Side-chain swaps in a minibinder against a polymerase nucleotidyl transferase domain-containing protein

The target is a polymerase nucleotidyl transferase domain-containing protein from a marine sediment metagenome.

Target sequence: MVQNLLKEIKNWAHKNNNLDSLLLVGSYARNKAHQDSDIDLVLIFNDPKKYVNNLDWIKEFGEIEKYEIEYWGRVTSIRTWYKNGIEVEFGITSVEWAEIPVDSGTFRIVSDGSKILVDKSKKLEQLLSEVKKSKIRIGQNYFI

Starting binder sequence: MSAADRERERTFQRALQESQRLVRELKATPEGPEYDRLYREYFAASDDANRLRDELYRAALAQ

Here is the predicted structure of the unmutated complex.
Amino acid sequence: MVQNLLKEIKNWAHKNNNLDSLLLVGSYARNKAHQDSDIDLVLIFNDPKKYVNNLDWIKEFGEIEKYEIEYWGRVTSIRTWYKNGIEVEFGITSVEWAEIPVDSGTFRIVSDGSKILVDKSKKLEQLLSEVKKSKIRIGQNYFI
Amino acid sequence: MSAADRERERTFQRALQESQRLVRELKATPEGPEYDRLYREYFAASDDANRLRDELYRAALAQ
């Protein structure tokens, strides 16, 4: 089910030399997911173009009913509906997404709630620490 | 390419350059009230650049 799928994605991410880090965001990261909630992931690659230009890799996690491509700032989102009823949003981006000083889009996603699943270069650990520090210093009204 | 398309691209490039300038200023500024003020400016600039990038993608897809 969802936990088994996340375990499969984590195992794949650990074995993929192009993938630097994997971050869980959205309702599952906040522990507020419902039965119909999608799984929201940010996948940070060293060379993300390979994973945007060829989508065969999303088939490794199940049989696909359909997918849609969306663009959000530095993130290319592949929304994937699997035939087993699970929806996964694969947010594909590069290491620049996690750079410090933190981009406003990244800051919003991380500060709304996130869980590190894979962090090979420790960039996500540094990012989450920076967001926590900056949120206190800069003030919360910037994010209303 | 239309005049509107060229203006959209120029506007995005200016926002991106402003965002990048603020990154350099932040890296040269010790933590403190001026750093925090620059960071808020940077957030606004990166937000504008991201919005304009999205507009470029939508315009390219609509053709």

Every structure and binding outcome described here is a computational prediction, not a measurement.

The first design makes the swap R53D in the binder's second helix, and it is predicted to show stronger binding than the starting sequence. R53 rests against target G73, whereas the shorter aspartate hardly reaches it. Binder F43 gains contact with target R108 and binder R58 with target W72, although binder E31 comes close to the like-charged target E130. Removing a positive charge near target R74 may help, but that is an inference. R53D is carried forward as the running best.

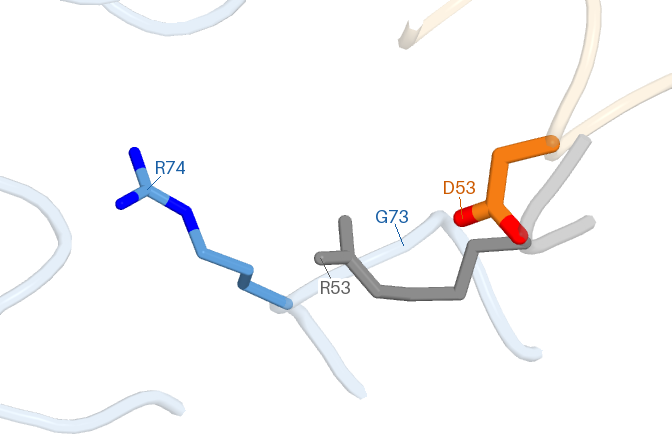
R53D near target G73 and R74, with the old side chain in gray, the new one in orange and target residues in blue. These views use one predicted model apiece and draw its polar contacts as dashes; only those that persist from model to model count as bonds in the text.

Following Y42W, in the second helix, the modelled complex shows severely impaired binding. Y42 lies along the target loop P101, V102 and D103 and hydrogen bonds to the D103 backbone. Tryptophan covers the same residues without that bond, and binder S46 loses its bond to the target S104 backbone. The larger ring probably fits this loop less well.

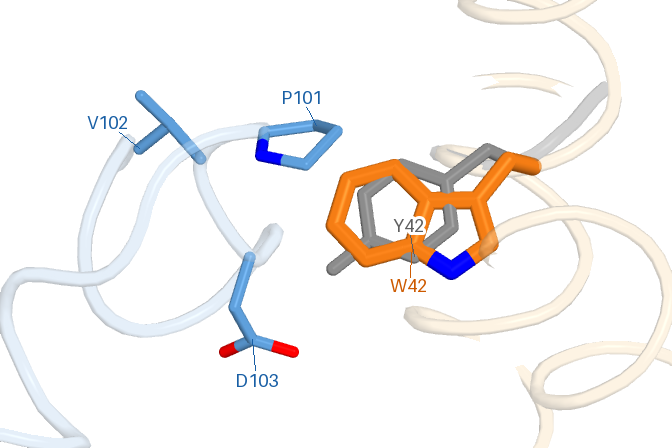
Y42W beside target P101, V102 and D103.

One would expect the next design, N50F in the second helix, to bind far more weakly than the running best. N50 hydrogen bonds to target D103 and S104, and with phenylalanine the binder has no reliable placement. A small amide suits these polar partners, while a bulky ring cannot supply the same bonds.

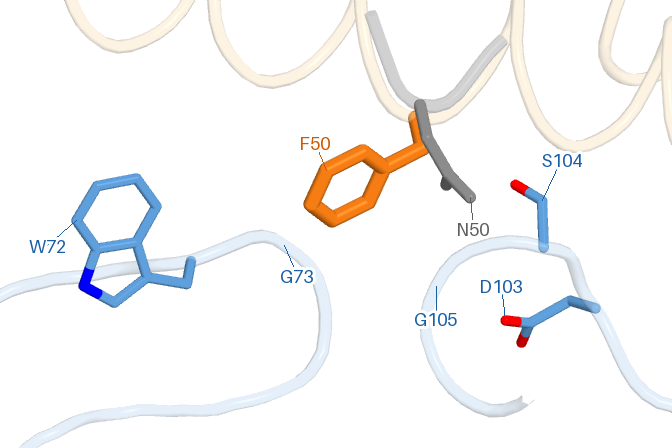
N50F among target W72, G73, D103, S104 and G105.

With Y42W and Y57R together in the second helix, predicted affinity sinks far below the running best. W42 again lacks the bond to the target D103 backbone, and binder N50 also loses its bond to D103. R57 keeps the contact that tyrosine makes with target Y71, bonds to its backbone and reaches target W72. These additions do not rescue a design carrying W42.

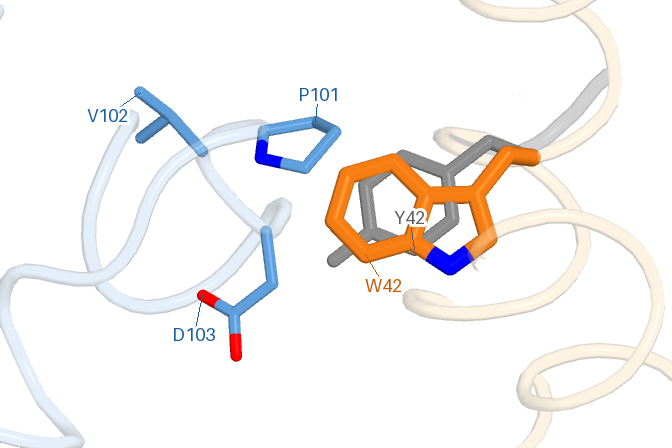
Y42W, from the design that also carries Y57R, with target P101, V102 and D103.

For Y42R with F43E, neighbours in the second helix, the model gives greatly impaired binding. In the running best, Y42 covers the target loop and F43 nestles among target S104, F107, R108, I138 and Y142. The variant has no dependable bound arrangement. Putting charges against this largely nonpolar surface is probably costly, though the effects of the two swaps cannot be separated.

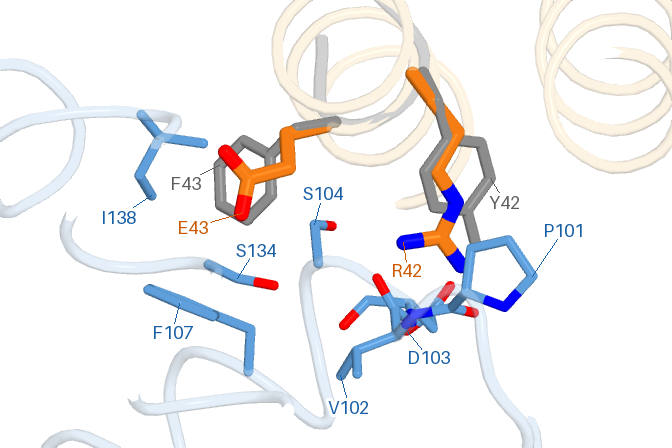
Y42R and F43E laid onto the earlier design's pose, with target P101, V102, D103, S104, F107, S134 and I138.

The next design tries K27E in the first helix with Y57R in the second; binding drops sharply, per the model. K27 only grazes target I100 and P101, and Y57 leans on target Y71. The new complex is too uncertain to read contacts from. Both designs containing Y57R fare badly, but each includes another swap, so the arginine's share is unknown.

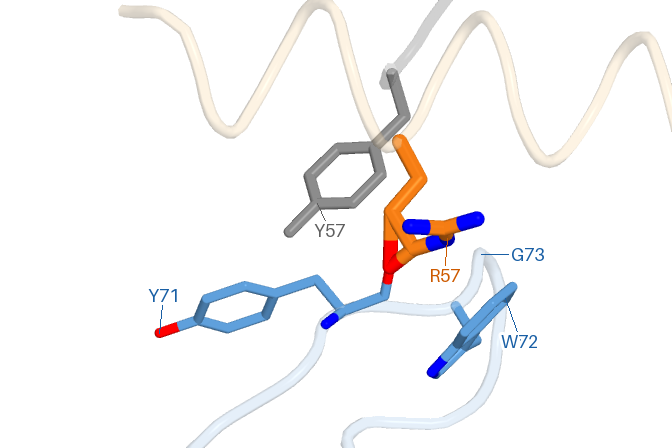
Y57R, from the design that also carries K27E, near target Y71, W72 and G73.

The design with Y35R and D36E, early in the second helix, is expected to show much weaker binding than the running best. Y35 and D36 both touch target R137, with D36 forming a salt bridge. No trustworthy placement emerges after the swaps. Glutamate preserves the negative charge, so an arginine facing R137 is a plausible culprit, though it is not tested alone.

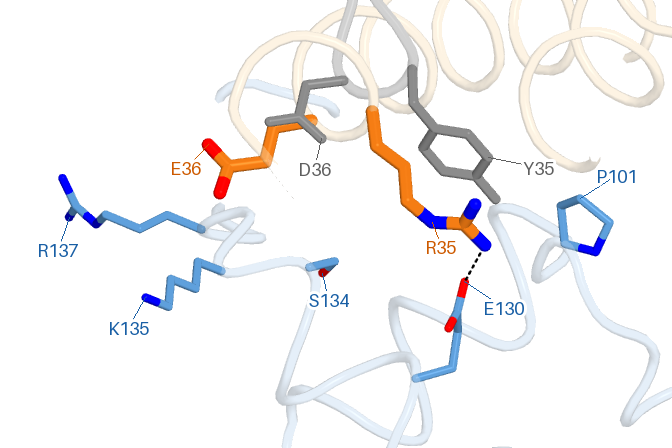
Y35R and D36E with target P101, E130, S134, K135 and R137.

Following Y39V, in the second helix, the computed complex shows a large loss of binding. Y39 spans target P101 and the helical residues S134, R137 and I138, and hydrogen bonds to the target V102 backbone. With valine, the binder's position is unresolved. Valine lacks both the reach and the hydroxyl, which probably leaves it unable to link these parts of the target.

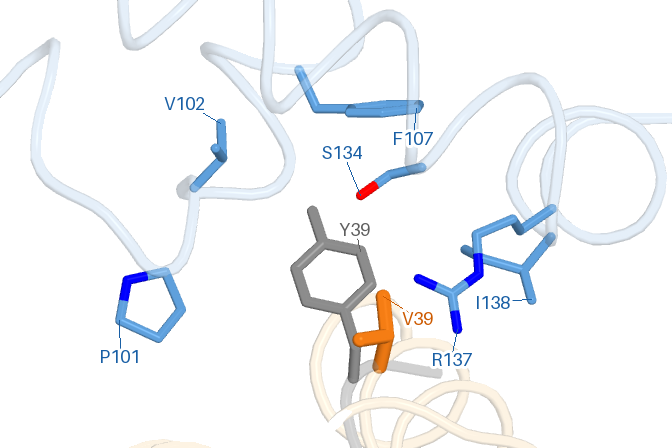
Y39V among target P101, V102, F107, S134, R137 and I138.

One would expect the design pairing Q20R, in the first helix, with D36T, in the second, to bind more tightly than the running best. Position 20 has no lasting target contact before or after. T36 still touches target R137 but gives up the salt bridge. Binder E31 also loses its salt bridge to target K133, and binder S46 loses hydrogen bonds to target D103 and S104. The contacts do not explain the gain, and neither swap can take sole credit. Both join R53D in the running best.

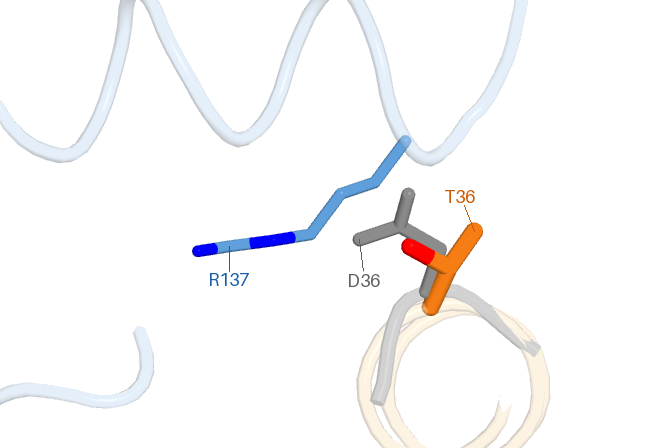
D36T, from the design that also carries Q20R, beside target R137.

With D47Y, in the second helix, predicted affinity stays about level with the running best. The aspartate side chain touches and hydrogen bonds to target S104 and forms a salt bridge with target R108. Tyrosine retains only the bond from its own backbone to S104, while binder S46 regains a bond to that serine. The salt bridge appears dispensable, or its loss is offset. The swap is not kept.

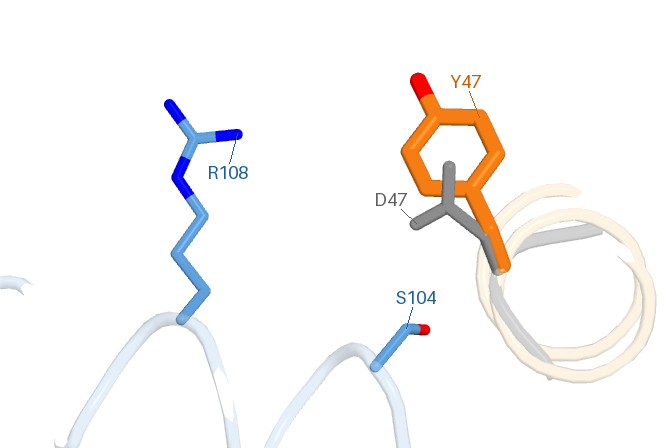
D47Y near target S104 and R108.

For F43S with N50L, both in the second helix, the model gives impaired binding. Serine gives up the broad packing of F43, leaving a bond from its backbone to target S104. The binder sits differently, and L50 lies against target S104, F107 and F143 where N50 had bonded to D103 and S104. Leucine finds nonpolar partners, but these apparently do not repay the combined losses.

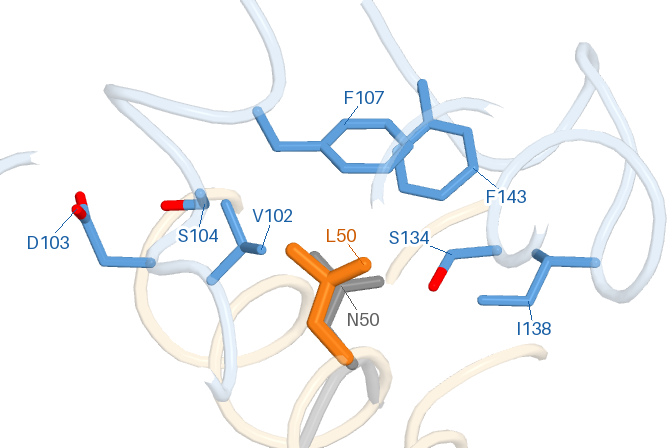
N50L, with the old binder laid onto the new pose, among target V102, D103, S104, F107, S134, I138 and F143.

The next design tries V23Y in the first helix; binding holds roughly steady, per the model. Valine touches target P101, and tyrosine keeps that contact while extending to target E99. The added surface brings no evident benefit, so V23 stays.

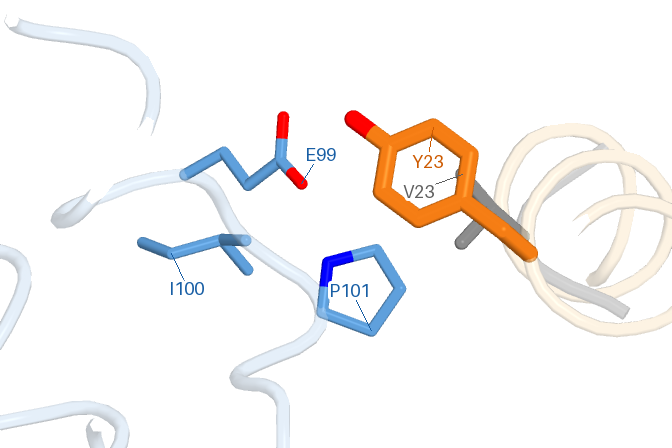
V23Y beside target E99, I100 and P101.

The V23T design is expected to show binding on par with the running best. Threonine, similar to valine in shape, still meets target P101, although binder K27 loses its contact with that proline. A hydroxyl seems tolerated here, but the swap is not carried forward.

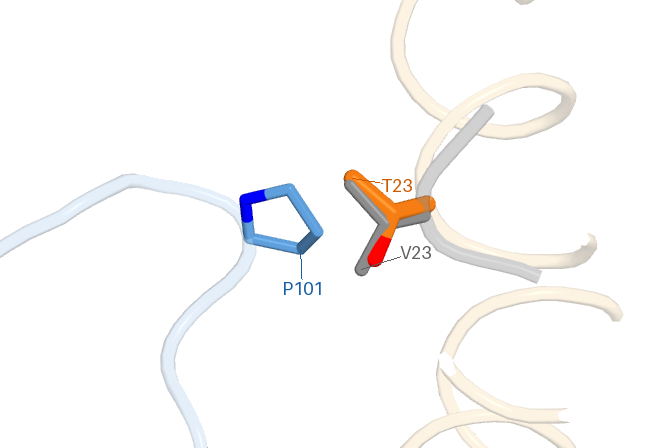
V23T beside target P101.

Following L26F in the first helix and R58K in the second, the modelled complex shows much poorer binding. L26 sits against target P101, which phenylalanine only skims, and lysine loses the faint contact of R58 with target W72. Binder Y39 also loses its hold on target P101 and the V102 backbone, while binder T36, Y39 and R40 gain hydrogen bonds to target R137, S134 and I138, respectively. The larger ring may push the binder off the loop, though R58K could contribute.

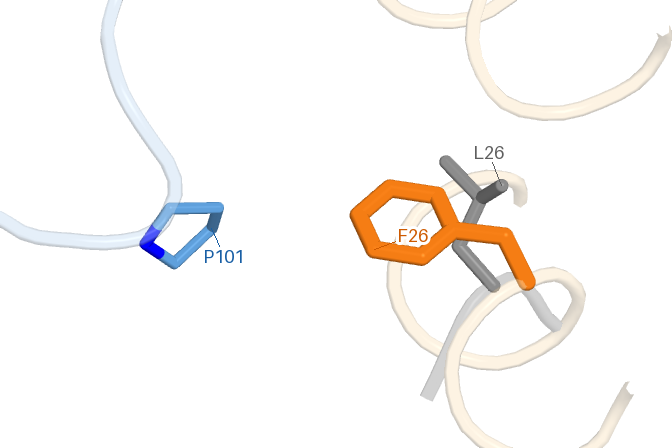
L26F near target P101, with the old binder laid onto the new pose.

One would expect the V23N design to bind about as tightly as the running best. Asparagine touches target P101 just as valine, tyrosine and threonine do, suggesting that this first-helix position demands little in size or polarity. Valine is retained.

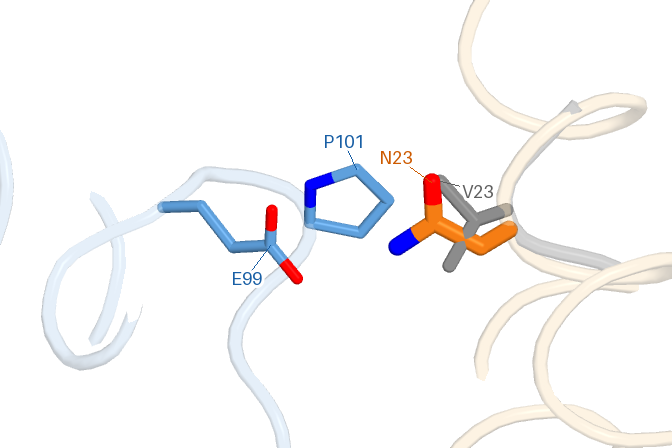
V23N near target E99 and P101.

With Y42L, in the second helix, computed affinity falls far below the running best. Y42 lies across target P101, V102 and D103, and the leucine variant cannot be placed with confidence. In the present running best, Y42 shows no hydrogen bond to D103, so that bond alone is unlikely to explain its value. Taken with Y42W, this suggests that the size and flat shape of tyrosine matter.

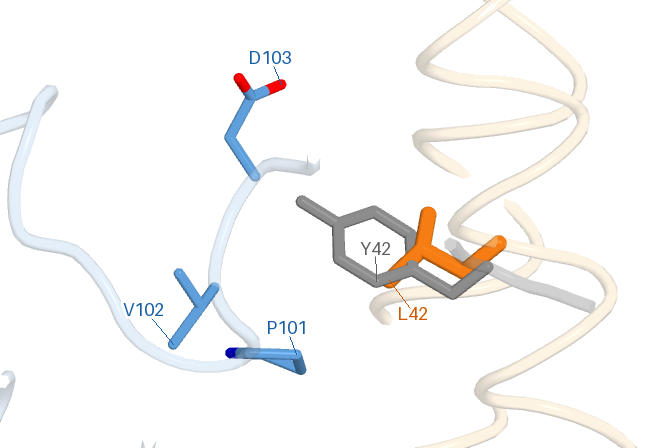
Y42L beside target P101, V102 and D103.

For Y42T with N50L, both in the second helix, the model gives severely impaired binding. The design removes both the ring that covers target P101 to D103 and the amide that bonds to target D103 and S104, and no convincing complex results. This agrees with earlier losses at both positions without showing how much each swap costs.

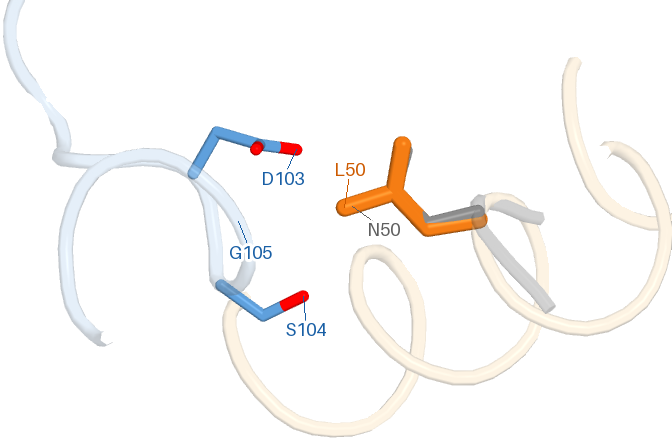
N50L, with the variant laid onto the earlier design's pose, near target D103, S104 and G105.

The next design tries N50D with Y57D, both in the second helix; binding drops, per the model. D50 loses the hydrogen bonds to target D103 and S104 and only brushes S104 and G105. D57 gives up the contact with target Y71. Binder D47 also stops packing against target S104, although binder S46 gains a bond to it. Aspartate lacks the amide's hydrogen bond donor and may be repelled by D103, but the missing ring at 57 could matter too.

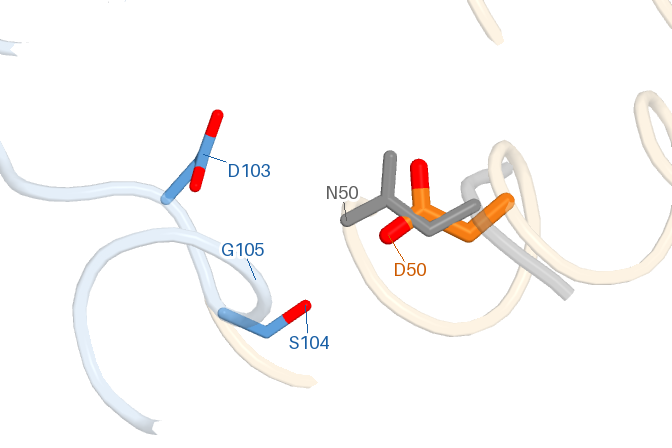
N50D, from the design that also carries Y57D, near target D103, S104 and G105.

The best design overall carries Q20R, D36T and R53D. It is predicted to bind far better than the start, and its interface is modelled with confidence.

Final binder sequence: MSAADRERERTFQRALQESRRLVRELKATPEGPEYTRLYREYFAASDDANRLDDELYRAALAQ

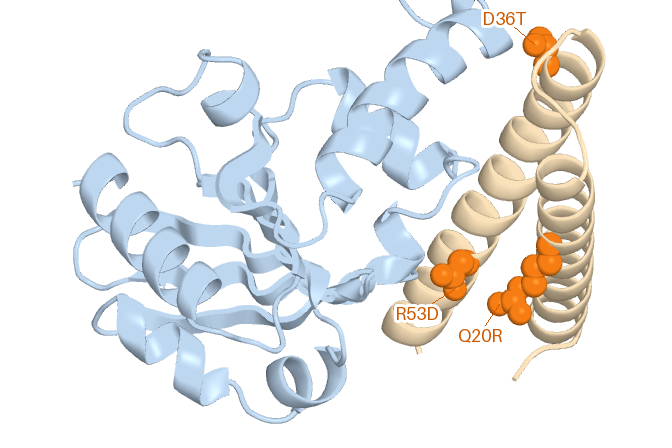
The whole final complex, with the target in pale blue, the binder in pale orange and the side chains of Q20R, D36T and R53D as orange spheres.

The predictions favor a binder whose second helix lays aromatic side chains across the target's P101 to D103 loop and the adjoining helices. Tyrosine at 39 links that loop to target S134, R137 and I138, tyrosine at 42 covers the loop, and asparagine at 50 hydrogen bonds to target D103 and S104. Single swaps support each of these choices. Paired swaps suggest, less firmly, keeping phenylalanine at 43 against target F107, I138 and Y142, leucine at 26 against target P101, tyrosine at 35 against target R137 and tyrosine at 57 against target Y71.

Around this core, the predictions favor aspartate over arginine at binder position 53, and arginine at 20 together with threonine at 36. Position 23 accepts varied side chains, and the salt bridges from 36 and 47 appear optional. They disfavor shrinking Y39, replacing Y42 even with another hydrophobic residue, introducing charges at 42 and 43 together, and exchanging the amide at 50 for a bulky ring or, less certainly, for leucine or aspartate.